# Designing a nanobody against a PadR-family regulator

The target is a transcription regulator PadR N-terminal domain-containing protein, possibly represented here by just one domain. The site is a patch of helices, strands and loops carrying both charged and hydrophobic side chains.

Target sequence: MTEISSDILRGYTDLIILYILYETPSYGYEISKTITEISQEKLIMKETTLYSAFKRLEKSNYIESFKSEKEDRSRRTYYRITDNGKKYYLEKTKEWDLTKQIIEKFII

Starting nanobody: QVQLVESGGGLVQAGGSLRLSCAASGRTDGIGPMGWFRQAPGKEREFVAAITLRTGRTYYADSVKGRFTISRDNAKNTVYLQMNSLKPEDTAVYYCAAVDLGRDELDESEYDYWGQGTQVTVSS

Structure prediction before any mutation:
Amino acid sequence: MTEISSDILRGYTDLIILYILYETPSYGYEISKTITEISQEKLIMKETTLYSAFKRLEKSNYIESFKSEKEDRSRRTYYRITDNGKKYYLEKTKEWDLTKQIIEKFII
Amino acid sequence: QVQLVESGGGLVQAGGSLRLSCAASGRTDGIGPMGWFRQAPGKEREFVAAITLRTGRTYYADSVKGRFTISRDNAKNTVYLQMNSLKPEDTAVYYCAAVDLGRDELDESEYDYWGQGTQVTVSS
């Protein structure tokens, strides 16, 4: 059991994925591993959750997929963030900052 | 704008080690991957290694895999290239480079900022 309820983090799945893709394209296994590393194993994103988020983000035109031709053994599906995805990510970070400010007023 | 300053180059015998540093300054919050390229006399500049600053993913040219290690210190806005088991073929001017995340283009391989270069010479 992580220290944080998975229900609380579920609303931030898309933001976390866009953060990882903001700097460089990546693929499913690498994204999952990166999430685990950055969160110090406090967030382990299930494969089904991850690929469901990919479909949602792709449908919204926040990411797009492509096949890497530089990989030697397999043609992995890579995802890259779009300009719309970058704008959405930045908007959500501002929304998070406001959310944090509001909630803290109710914490003893 | 971003300025990149390399250091750590020099002369070393084959089999030896060097550590290069690249310090970034200026508007560094808008840069993405940083990396190293090298250019030997009479040859084209070639990719050596790169690292993503936010997630720590590393990439290496086949010619240096297992011998070179790229790392970062985000608190210092600095990227390092540890070069072990050096060979005469590694002799080159080594350039630090960084990608500007604010570009409108989708070409992932283009680096926007470049350092002045530091000479690495590996003697037999």

All structures are computed, and every effect on binding is an estimate that no experiment has checked. Numbering runs sequentially along each chain, without an antibody scheme. Edits always belong to the binder, and each mutant is made from and compared with the working design, the best so far. Initially that is the starting nanobody, which has no reliable placement on the target.

## The three binding loops

Q: What do p.Gly32Leu in CDR1 and p.Leu53Ile and p.Thr55Leu in CDR2 do?

A: The mutant comes out behind in the prediction and is dropped. Neither version docks reliably, so contacts cannot explain the difference.

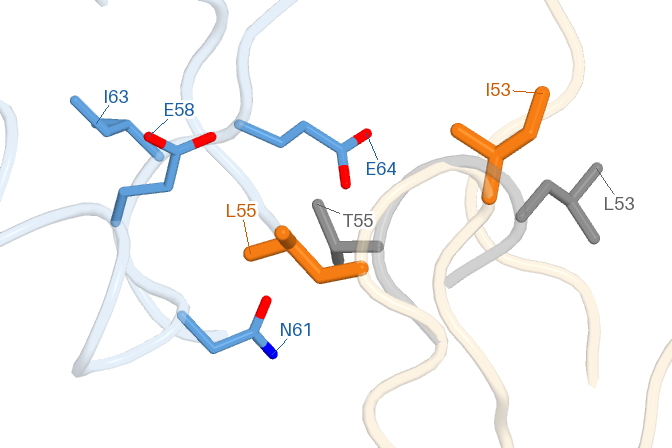
p.Thr55Leu and p.Leu53Ile near target Glu58, Asn61, Ile63 and Glu64, with the old binder overlaid on the new pose (old side chains gray, new orange, target blue). In every panel, a dashed line is a polar contact in that particular model; the text counts only contacts that most of the models share.

Q: What about p.Thr55Ile with p.Arg103Gly in CDR3?

A: This pair is predicted to stabilize the complex and enters the working design. A definite pose appears: binder Ile55 rests against target Ile20, and its backbone hydrogen-bonds to target Glu23. The backbone of binder Gly103 bonds to target Thr24. A hydrophobic fit and a less bulky CDR3 may both help.

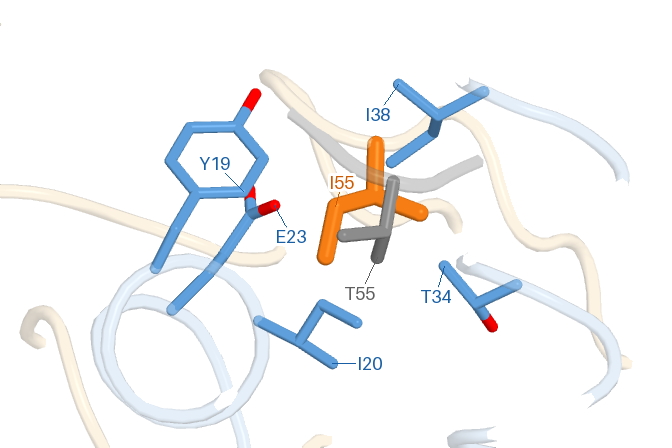
p.Thr55Ile with target Tyr19, Ile20, Glu23, Thr34 and Ile38.

Q: How do p.Pro33Val in CDR1 and p.Gly102Asn in CDR3 fare?

A: They give a poorer predicted binder and are discarded. Binder Pro33 only grazes the target, while Gly102 bonds backbone to backbone with target Tyr22 and Glu23. The mutant has no dependable pose, perhaps because that close approach needs glycine.

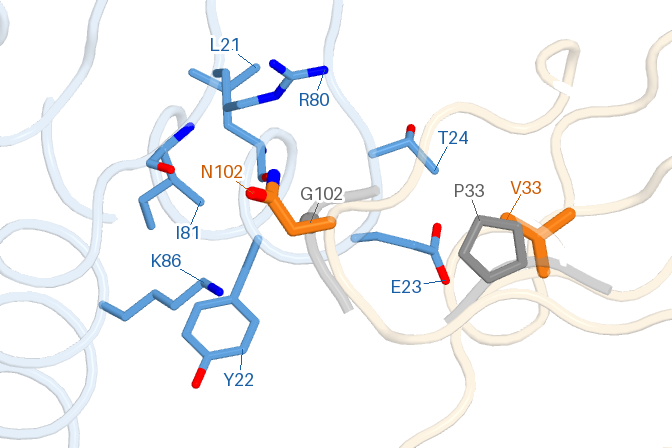
p.Gly102Asn and p.Pro33Val with target Tyr22, Glu23, Thr24 and Lys86.

Q: What follows from p.Leu101Glu and p.Glu105Arg in CDR3?

A: The mutant comes out far ahead in the prediction and becomes the working design. Binder residue 105 trades a hydrogen bond to target Thr24 for one to the Pro25 backbone and a salt bridge with Glu71, suggesting that positive charge suits this spot. Binder Glu101 keeps leucine's backbone bond to target Lys86 but not its packing against Tyr22 and Glu23. Binder Ile55 now also reaches target Tyr19 and Ile38, although binder residues 55 and 102 lose their backbone bonds.

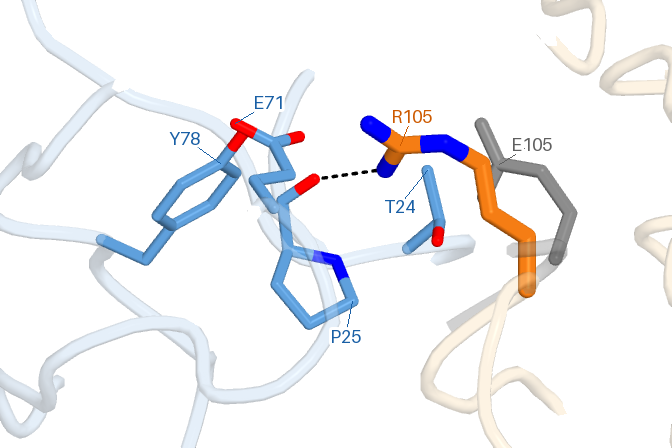
p.Glu105Arg with target Thr24, Pro25, Glu71 and Tyr78.

## CDR2 and its neighboring loops

Q: What happens with p.Leu53Asp and, in CDR3, p.Leu106Thr?

A: They are predicted to destabilize the complex greatly and are rejected. Binder Leu53 bonds through its backbone to target Glu23, and binder Leu106 lies against target Lys70. The mutant cannot be placed with confidence, possibly because aspartate repels that glutamate.

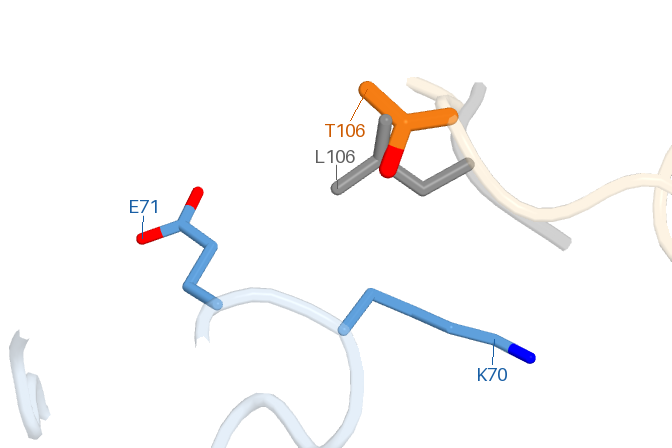
p.Leu106Thr, overlaid on the earlier pose, with target Lys70 and Glu71.

Q: And p.Arg54Glu with p.Ile55Val?

A: This is a far poorer predicted binder, so the working design stands. Binder Arg54 forms a salt bridge with target Glu23, and binder Ile55 nestles among target Tyr19, Ile20, Thr34 and Ile38. No clear pose survives the edits. Charge reversal and a smaller hydrophobic side chain could each contribute.

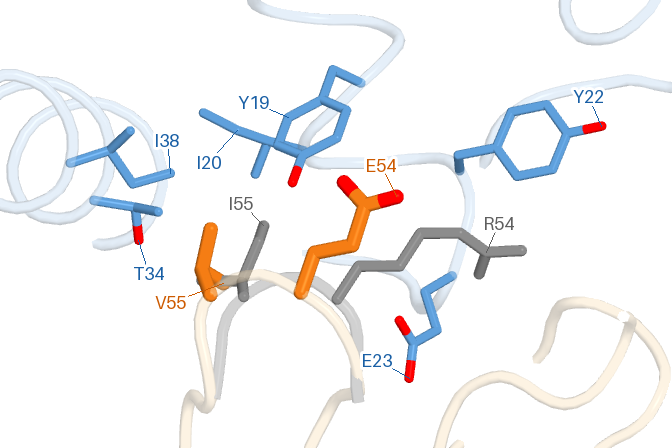
p.Ile55Val and p.Arg54Glu, overlaid on the earlier pose, with target Tyr19, Ile20, Glu23 and Ile38.

Q: What is the effect of p.Arg57Lys and p.Arg105Ser?

A: The mutant falls behind in the prediction and is set aside. Binder Arg57 touches target Glu30, hydrogen-bonds to Thr34 and pairs with Glu37, whereas lysine merely brushes target Thr24. Binder Ser105 holds none of arginine's contacts. The pose also shifts, plausibly because these polar links are gone.

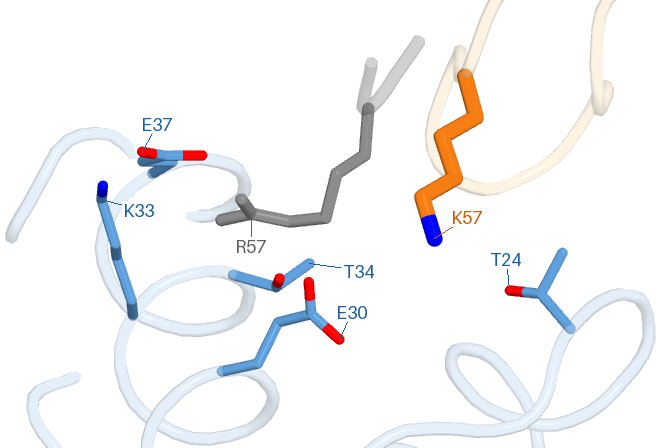
p.Arg57Lys with target Thr24, Glu30, Lys33, Thr34 and Glu37.

Q: How does CDR3 respond to p.Asp100Pro, p.Leu106Ile and p.Asp112Ala?

A: The result is a better predicted binder, and all three edits stay. Binder Ile106 retains the contact with target Lys70 and adds Tyr78. Binder residues 100 and 112 have little or no contact before or after, so any effect may come through loop shape or charge. Some contacts fade, but binder Glu101 now lies against target Tyr22, and binder Gly102 regains its backbone bond with target Glu23.

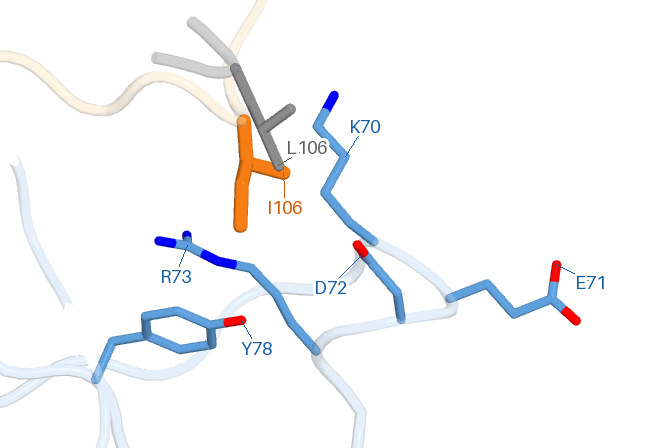
p.Leu106Ile with target Lys70, Glu71, Arg73 and Tyr78.

Q: What comes of p.Gly32Tyr, p.Thr52Arg and p.Leu53Arg?

A: They are predicted to destabilize the complex severely and are not kept. All three original residues sit by target Glu23, and the mutant finds no trustworthy pose. Crowding may outweigh any attraction between arginine and glutamate.

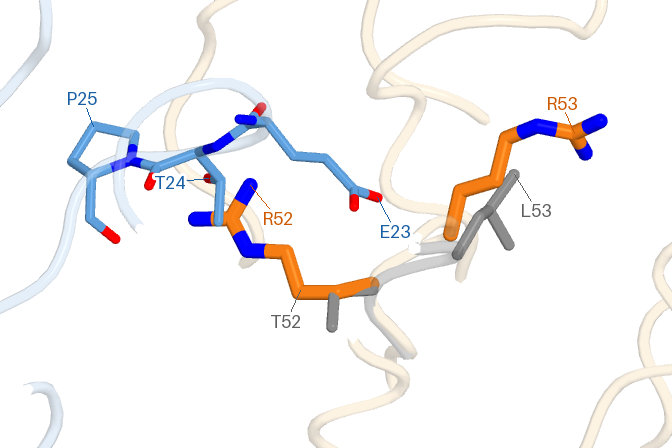
p.Thr52Arg and p.Leu53Arg, overlaid on the earlier pose, with target Glu23, Thr24 and Pro25.

## The target's helical face

Q: Where do p.Leu53Trp and p.Arg57Ile lead?

A: They yield a poorer predicted binder, leaving the working design unchanged. Binder Trp53 preserves the backbone bond to target Glu23. Binder Ile57 gives up arginine's hydrogen bond and salt bridge and only skims target Glu30 and Thr34. Binder Tyr59 also loses hold of target Glu30.

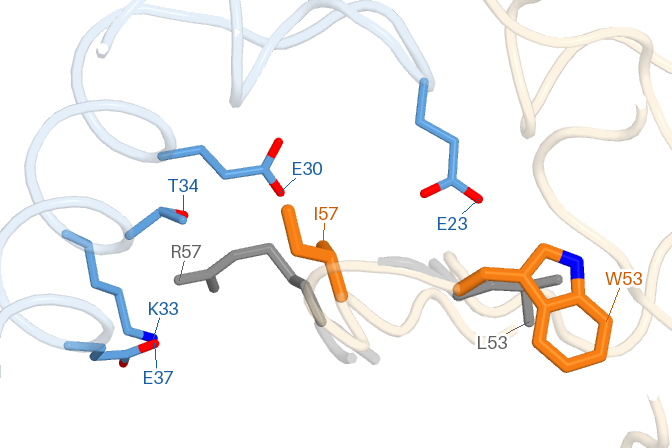
p.Arg57Ile and p.Leu53Trp with target Glu23, Glu30, Thr34 and Glu37.

Q: What if p.Arg57Ile accompanies p.Pro33Ala?

A: This mutant comes out ahead in the prediction and is adopted. Binder Ile57 again sheds arginine's polar bonds and its like-charge approach to target Lys33, but now sits against target Glu30. Binder Ala33 gives up proline's contacts with target Glu23 and Thr24, while binder Thr52 gains a hydrogen bond to the former and packing against the latter. Alanine may leave CDR2 room to settle. The outcome with Ile57 evidently depends on the accompanying edit.

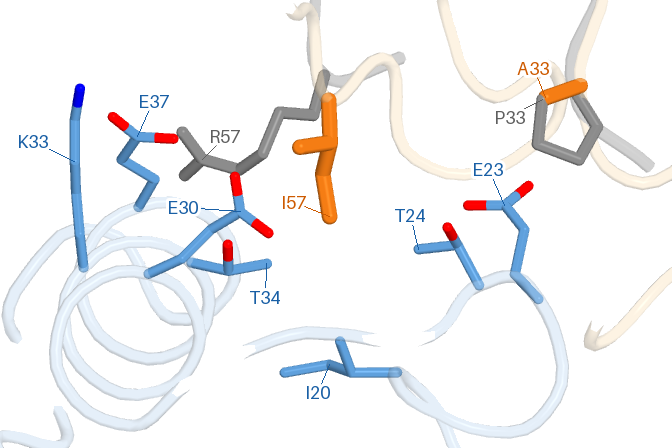
p.Arg57Ile and p.Pro33Ala with target Glu23, Thr24, Glu30 and Lys33.

Q: What do p.Ile55Leu and p.Gly103Asn change?

A: The prediction puts this mutant far behind, and it is dropped. Binder Leu55 keeps most of isoleucine's contacts but misses target Ile38. Binder Asn103, like glycine, makes only glancing contact, and binder Asp107 loses its salt bridge to target Lys70. These losses may only partly explain so large a drop.

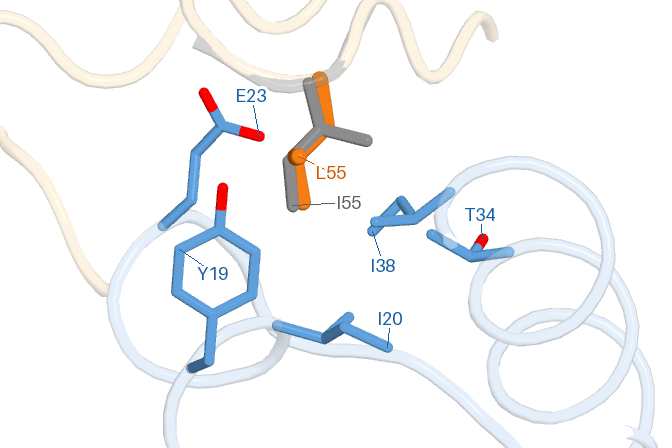
p.Ile55Leu with target Tyr19, Ile20, Glu23 and Ile38.

## The target's charged loop and nearby helices

Q: How do p.Gly56Val in CDR2 and p.Asp107Ser in CDR3 perform?

A: They are predicted to destabilize the complex and are left out. Binder residue 56 hardly meets target Glu23 in either form. Binder Ser107 replaces packing and a salt bridge at target Lys70 with a hydrogen bond to Glu69, probably a poor exchange.

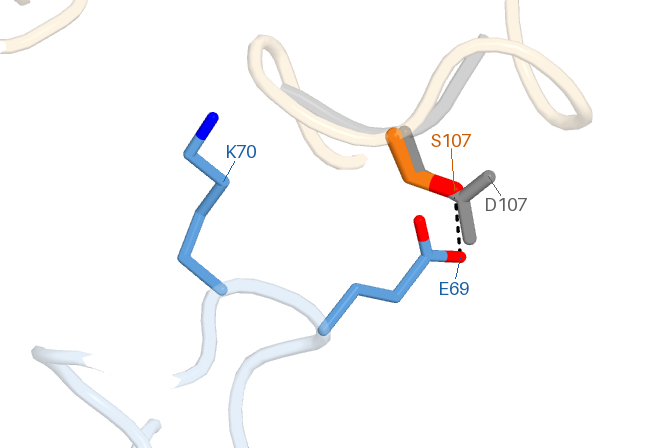
p.Asp107Ser with target Glu69 and Lys70.

Q: What about p.Leu53Val and p.Tyr59Trp in CDR2?

A: The mutant comes out about level in the prediction, so the working design remains. Binder Val53 maintains the backbone bond to target Glu23. Binder Trp59 lies against target Glu71 as well as Arg73, but lacks tyrosine's hydrogen bond to Arg73. The salt bridge from binder Asp107 also disappears, so gains and losses may cancel.

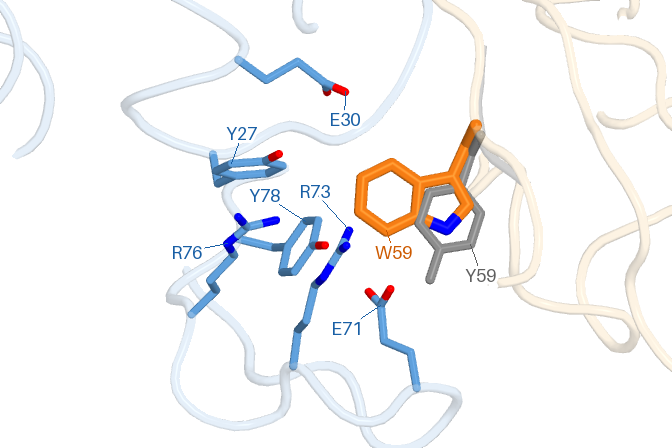
p.Tyr59Trp with target Glu30, Glu71, Arg73 and Tyr78.

Q: What results from p.Arg54Ile and p.Tyr59Thr?

A: The mutant is a poorer predicted binder and is not retained. Binder Ile54 keeps the backbone bond to target Glu23 but loses arginine's packing and its hydrogen bonds to target Tyr19. Binder Thr59 seems too short to reach target Arg73.

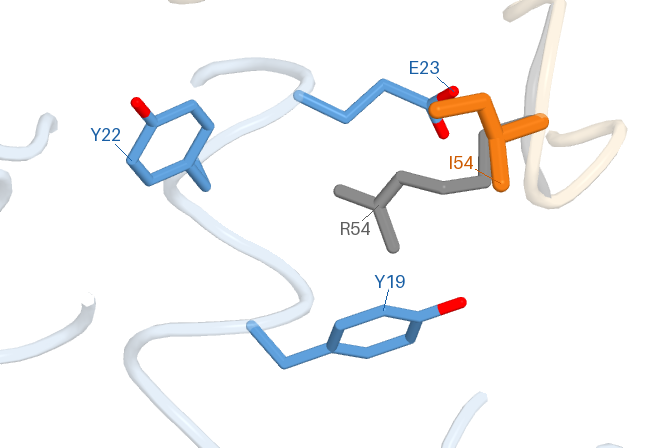
p.Arg54Ile with target Tyr19, Tyr22 and Glu23.

Q: How does p.Ile55Leu fare with p.Arg105Gln?

A: The pair comes out behind in the prediction and is discarded. Binder Leu55 again misses target Ile38. Binder Gln105 still bonds to target Thr24 but loses the Pro25 backbone bond and arginine's salt bridge, which in this working design goes to target Glu30. Both shape and charge may matter.

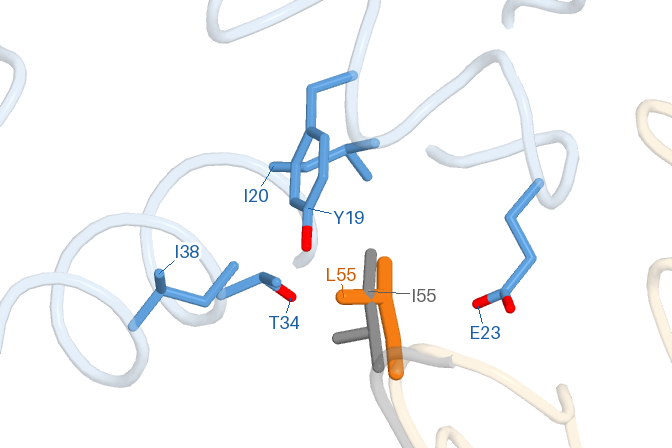
p.Ile55Leu with target Tyr19, Ile20, Thr34 and Ile38.

## The whole interface

The best design carries p.Pro33Ala, p.Thr55Ile, p.Arg57Ile, p.Asp100Pro, p.Leu101Glu, p.Arg103Gly, p.Glu105Arg, p.Leu106Ile and p.Asp112Ala. It is a far better predicted binder than the start, with a confidently modeled interface.

Final nanobody: QVQLVESGGGLVQAGGSLRLSCAASGRTDGIGAMGWFRQAPGKEREFVAAITLRIGITYYADSVKGRFTISRDNAKNTVYLQMNSLKPEDTAVYYCAAVPEGGDRIDESEYAYWGQGTQVTVSS

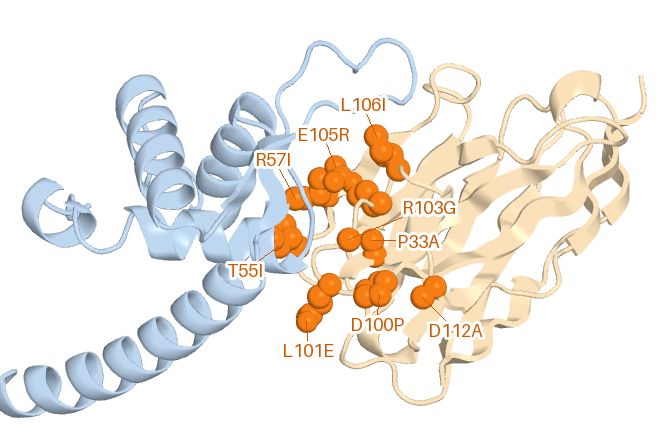
The final complex, with the target pale blue, the binder pale orange and side chains that differ from the start as orange spheres.

Because every mutant combines edits, preferences at single positions are inferences. The predictions favor a binder that surrounds target Glu23 with hydrogen bonds, from binder Thr52 and the backbones of residues 53 to 55 and Gly102. They favor isoleucine at binder position 55 against target Tyr19, Ile20 and Ile38, and arginine at binder position 54 bonding to target Tyr19.

Around that core, the favored binder has arginine at 105 near the target's glutamates, aspartate at 107 facing target Lys70, an aromatic ring at 59 against target Arg73, and glycines at 102 and 103. The predictions argue against charged side chains at binder position 53, an acid at 54, bulky residues at 32 and 52, and even leucine or valine in place of Ile55.